User: The target is the hydrogenase isoenzymes formation protein HypC from Planctomycetota: MCLAVPGKMIECDGSNAVVDMQGNRVRIVRVLTPDARPGDWVLVHAGFSISTMDETTALETWDYLDGAYGAAELREEISAAREGEL

The starting antibody Fv is: VH: EVQLVESGGGLVQPGRSLRLSCTASGFTFSDYKMSWVRQAPGKGLEWVAEISSGSSGDHTEYAESVKGRFTISRDDSKSIVYLQMNSLRTEDTALYYCTREGKLADSSTGGEGDVMDVWGKGTTVTVSS VL: DIQMTQSPSSVSASVGDRVTITCRASQSILNYFNWYQQKPGKAPKLLIYAASNLQSGVPSRFSGSGSGTDFTLTISSLQPEDFASYFCQQDLYFPITFGGGTKVEME

Where do they meet?

Advisor: Mainly along the target's strands. With each chain numbered sequentially, target Arg27 forms salt bridges with heavy-chain Glu50 and Glu101. Target Glu11, Asp13 and Arg25 pair with heavy-chain Lys33, Lys103 and Glu61, respectively, and light-chain CDR-L3 runs alongside target Arg25 to Arg27. All structures and binding outcomes here are computed, not measured.

User: Does the light-chain p.Phe94Val candidate hold on to the target more tightly?

Advisor: Seemingly not; its predicted grip loosens greatly. In CDR-L3, Phe94 rests against target Val18, Arg25 and Arg27 and shares a backbone hydrogen bond with Arg25. With valine, no reliable complex emerges. A small branched side chain probably cannot cover that surface. The starting design remains the baseline.

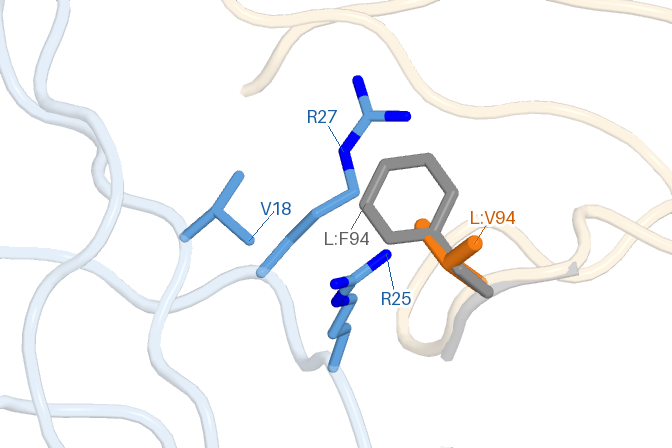
Light-chain p.Phe94Val is overlaid on the earlier pose, with the old side chain gray, the new one orange, and target Val18, Arg25 and Arg27 blue. These views use one predicted model apiece and draw its polar contacts as dashes; some don't hold up in repeat predictions, and the text doesn't count them.

User: Evaluate heavy-chain p.Glu112Gln: better binder, worse binder, or equivalent?

Advisor: A far worse binder, as modelled. Glu112 in CDR-H3 hydrogen-bonds through its backbone to target Ser15 and Asn16, while the glutamine candidate cannot be placed with confidence. Glutamine removes the charge but offers the same backbone, so those contacts do not explain the loss.

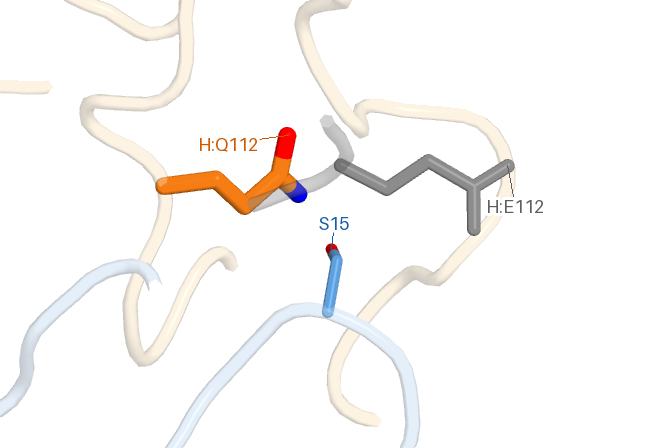
Heavy-chain p.Glu112Gln is overlaid on the earlier pose beside target Ser15.

User: Is heavy-chain p.Asp31Glu a stronger binder than the baseline?

Advisor: No, it is predicted to be equivalent. Either acid at this CDR-H1 position only grazes target Asp13, so the extra length seems to offer nothing. Asp31 stays.

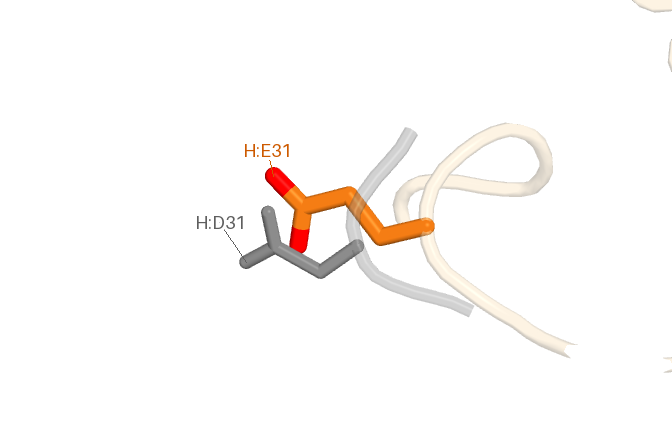
Heavy-chain p.Asp31Glu is shown with no target residue near enough to draw.

User: How does light-chain p.Phe94Tyr stack up against the baseline?

Advisor: Ahead of it in predicted binding, so it becomes the baseline. Tyrosine preserves phenylalanine's packing and backbone bond and adds a hydrogen bond to target Arg27. Elsewhere, heavy-chain Ser56 gains one to target Glu11. The benefit plausibly comes from keeping the ring while offering a hydroxyl to a polar neighbour.

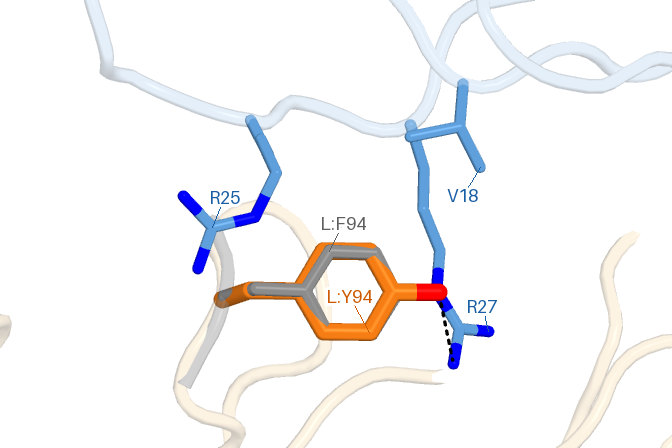
Light-chain p.Phe94Tyr is shown with target Val18, Arg25 and Arg27.

User: Which way does binding move with heavy-chain p.Ser52Ile / light-chain p.Tyr94Asn?

Advisor: Sharply downward in the prediction, so neither is kept. Ser52 in CDR-H2 lies against target Glu11, and Tyr94 covers target Val18, Arg25 and Arg27. The candidate has no dependable pose. Added bulk at the first position or the missing ring at the second could be responsible; this pair cannot separate them.

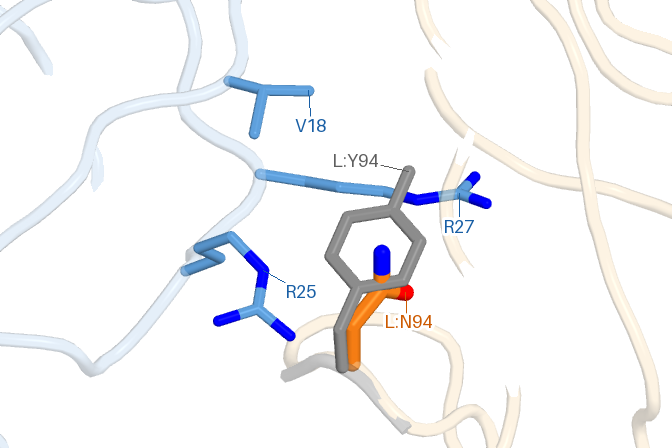
Light-chain p.Tyr94Asn is overlaid on the earlier pose with target Val18, Arg25 and Arg27.

User: Does light-chain p.Ile96Phe give a tighter hold?

Advisor: Seemingly yes, by the prediction, and it is carried forward. Isoleucine at this CDR-L3 position hardly reaches target Arg27, whereas phenylalanine presses against it. Light-chain Asp91 gains a salt bridge to that arginine, while light-chain Tyr94 stops packing against it. The gain may reflect this rearrangement more than the ring itself.

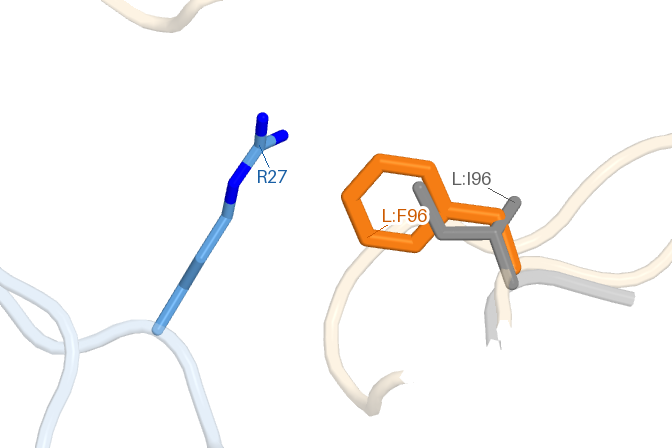
Light-chain p.Ile96Phe is shown beside target Arg27.

User: Evaluate heavy-chain p.Ser52Ile alone: better, worse, or equivalent?

Advisor: Much worse in predicted binding, so serine stays. Where serine fits against target Glu11, isoleucine yields no trustworthy complex, perhaps because a bulky nonpolar group crowds the acid. This mutation could account for the earlier pair's loss, leaving asparagine's own effect unknown.

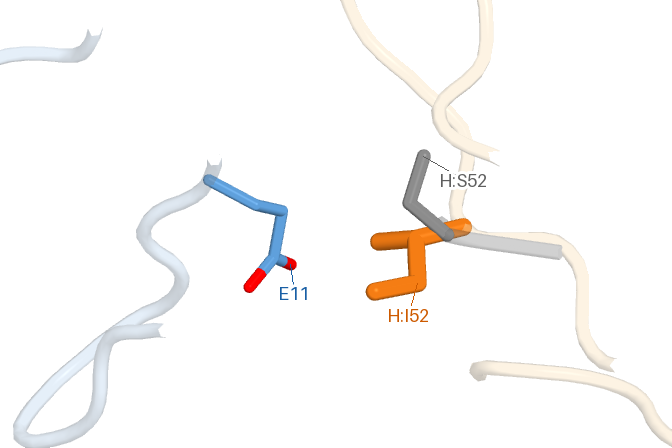
Heavy-chain p.Ser52Ile is overlaid on the earlier pose beside target Glu11.

User: Is heavy-chain p.Gly113Leu stronger than the baseline?

Advisor: Yes, it is computed to be stronger, and it joins the baseline. Both residues at this CDR-H3 position merely brush target Asn16, so the contacts leave the gain unexplained. Leucine might restrict a flexible loop, but that is conjecture.

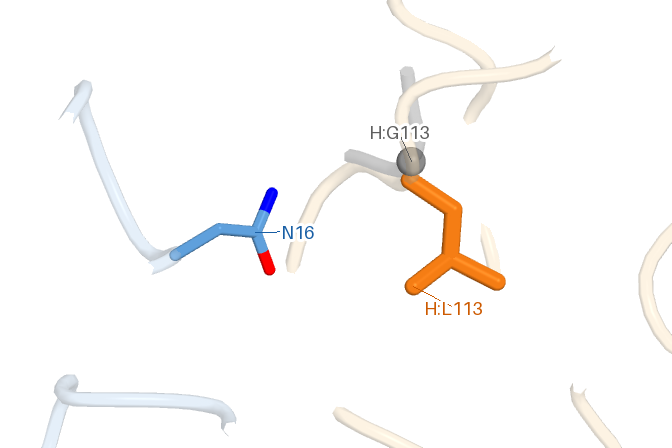
Heavy-chain p.Gly113Leu is shown beside target Asn16.

User: How does heavy-chain p.Asp114Gly compare with the baseline?

Advisor: Far behind it, as predicted. Asp114 in CDR-H3 hydrogen-bonds through its backbone to target Arg27, though it sits near the like-charged target Asp13. Glycine removes that possible repulsion, yet no convincing pose results. Its flexibility may unsettle the backbone that meets the arginine. Aspartate stays.

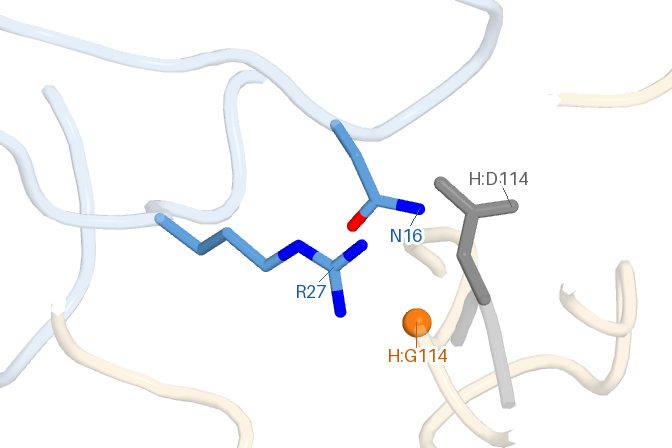
Heavy-chain p.Asp114Gly is overlaid on the earlier pose with target Asn16 and Arg27.

User: In which direction does heavy-chain p.Gly111Ile / light-chain p.Leu92Arg take binding?

Advisor: Upward: predicted binding improves, and both enter the baseline. In CDR-H3, Gly111 only skims target Ser15, whereas isoleucine settles against target Val29, a contact heavy-chain Thr109 loses. In CDR-L3, Arg92 retains leucine's packing with target Val26 and backbone bond with target Arg27, but not its packing with Arg27.

Target Arg27 also gains a hydrogen bond with light-chain Tyr94 and loses one with the backbone of light-chain Asp91. The nonpolar match at Val29 is a plausible contributor, but neither mutation is isolated.

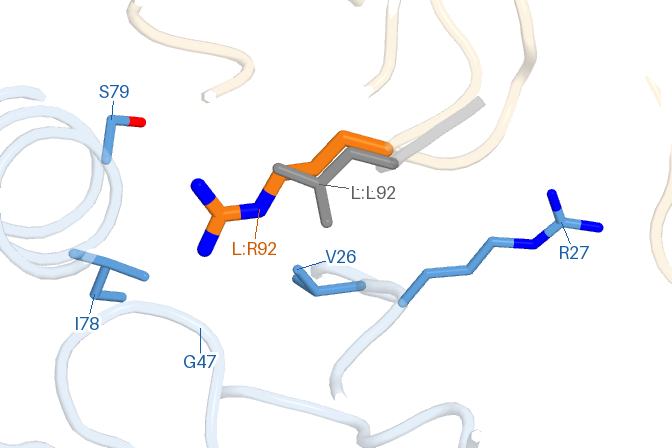
Light-chain p.Leu92Arg is shown with target Val26, Arg27, Gly47, Ile78 and Ser79.

User: Does light-chain p.Gln27Thr hold the target more tightly?

Advisor: Seemingly not; its modelled grip stays similar. Glutamine in CDR-L1 just reaches target Ser79, and threonine makes no consistent contact. Light-chain Arg92 also loses its packing with target Val26. The mutated position appears peripheral, and the baseline stands.

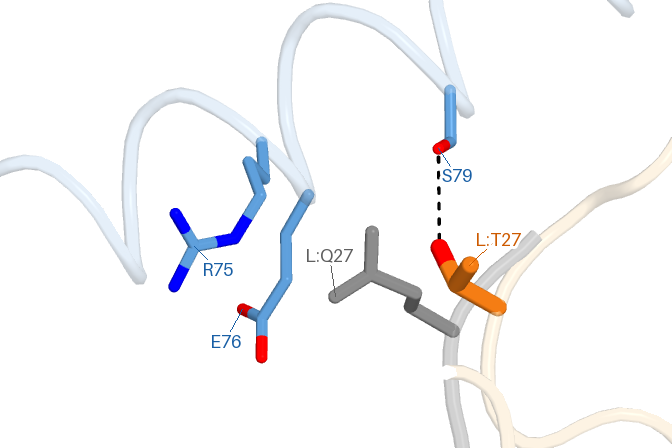
Light-chain p.Gln27Thr is shown with target Arg75, Glu76 and Ser79.

User: Is light-chain p.Tyr94Lys better, worse, or equivalent?

Advisor: A far worse binder by prediction, so tyrosine stays. Lysine keeps the backbone bond with target Arg25 but loses the packing against Val18 and Arg25 and the hydrogen bond to Arg27, and the pose shifts. A flexible positive side chain between two arginines is probably a poor substitute for a ring.

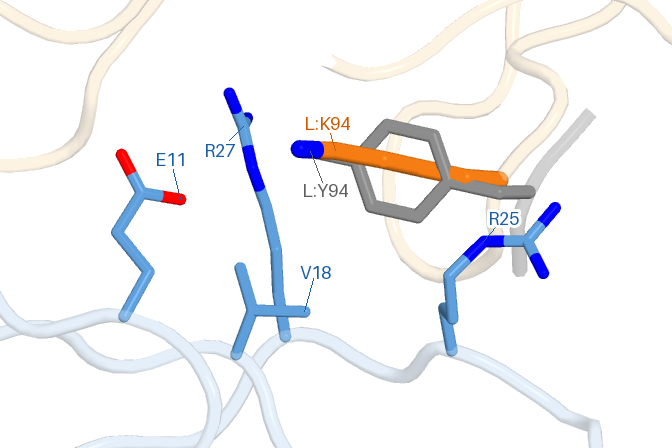
Light-chain p.Tyr94Lys is shown with target Glu11, Val18, Arg25 and Arg27.

User: Is light-chain p.Arg92Gln a stronger binder than the baseline?

Advisor: No, it is modelled as equivalent, and arginine remains. Glutamine preserves the packing with target Val26 and the backbone pairing with target Arg27, adding another hydrogen bond to that residue's backbone. Positive charge therefore seems unnecessary here.

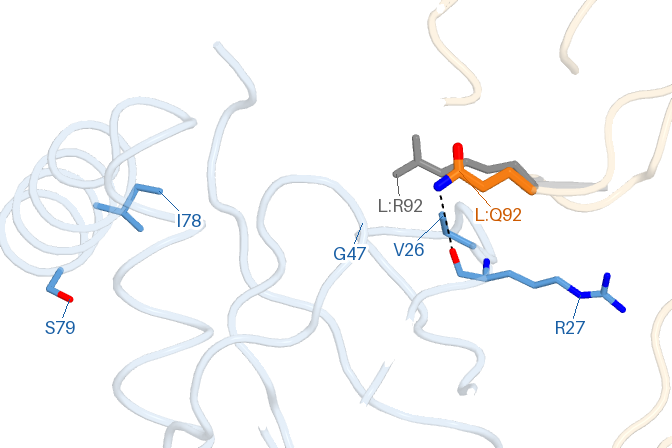
Light-chain p.Arg92Gln is shown with target Val26, Arg27, Gly47, Ile78 and Ser79.

User: How does light-chain p.Tyr32Leu stack up?

Advisor: Roughly level in predicted binding, so the baseline is unchanged. Tyrosine in CDR-L1 leans on target Arg27, which leucine scarcely touches, and light-chain Arg92 loses its packing with target Val26. Both contacts appear dispensable.

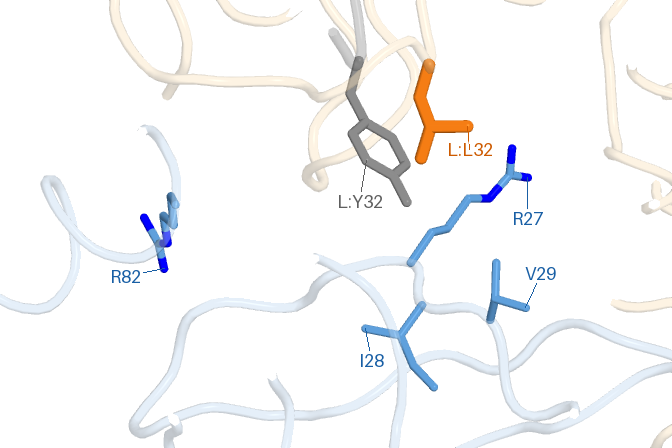
Light-chain p.Tyr32Leu is shown with target Arg27, Ile28, Val29 and Arg82.

User: Which way does binding move with light-chain p.Phe96Leu?

Advisor: No directional change is predicted, and phenylalanine stays. Leucine gives up most of the contact with target Arg27, but light-chain Tyr94 packs there again, possibly compensating. Heavy-chain Asp114 also no longer sits close to target Asp13. A ring seems optional at this position.

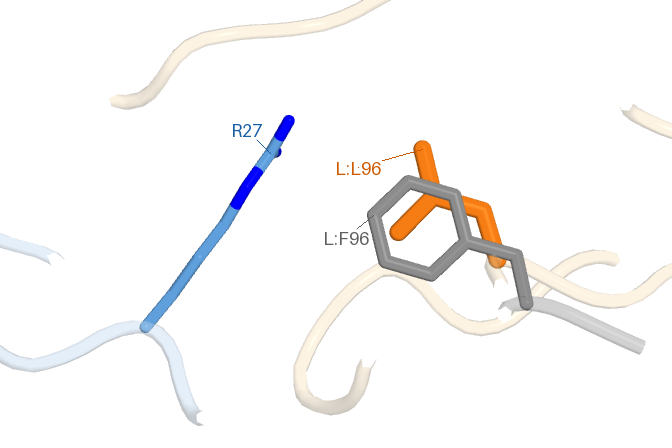
Light-chain p.Phe96Leu is shown beside target Arg27.

User: Which design is best overall?

Advisor: The one carrying heavy-chain p.Gly111Ile / p.Gly113Leu and light-chain p.Leu92Arg / p.Phe94Tyr / p.Ile96Phe. It is predicted to bind far better than the start, with a confidently modelled interface.

Its sequence is: VH: EVQLVESGGGLVQPGRSLRLSCTASGFTFSDYKMSWVRQAPGKGLEWVAEISSGSSGDHTEYAESVKGRFTISRDDSKSIVYLQMNSLRTEDTALYYCTREGKLADSSTGIELDVMDVWGKGTTVTVSS VL: DIQMTQSPSSVSASVGDRVTITCRASQSILNYFNWYQQKPGKAPKLLIYAASNLQSGVPSRFSGSGSGTDFTLTISSLQPEDFASYFCQQDRYYPFTFGGGTKVEME

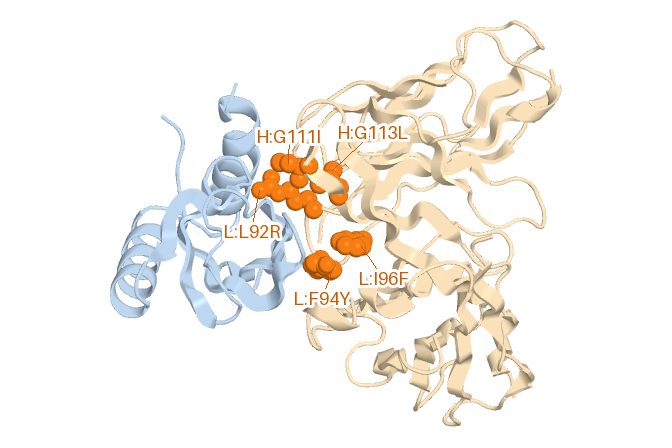
The whole complex shows the target in pale blue and the binder in pale orange, with side chains that differ from the start as orange spheres.

User: What does this target want from a binder?

Advisor: The predictions favor complementary charges. Heavy-chain Glu50 and Glu101 and light-chain Asp91 surround target Arg27, while heavy-chain Lys33, Lys103 and Glu61 meet target Glu11, Asp13 and Arg25. None of these is mutated, so their importance is inferred from contacts.

In the light chain, they favor backbone pairing with target Arg25 and Arg27 and an aromatic residue at 94, preferably tyrosine. Position 96 accepts phenylalanine or leucine, 92 accepts arginine or glutamine, and 27 and 32 show some tolerance. In the heavy chain, they favor small Ser52, acidic Glu112 and Asp114, and leucine over glycine at 113. Nonpolar Ile111 against target Val29 is supported only as part of a pair.

The changes they argue against are valine or lysine at light-chain 94, isoleucine at heavy-chain 52, glutamine at heavy-chain 112 and glycine at heavy-chain 114.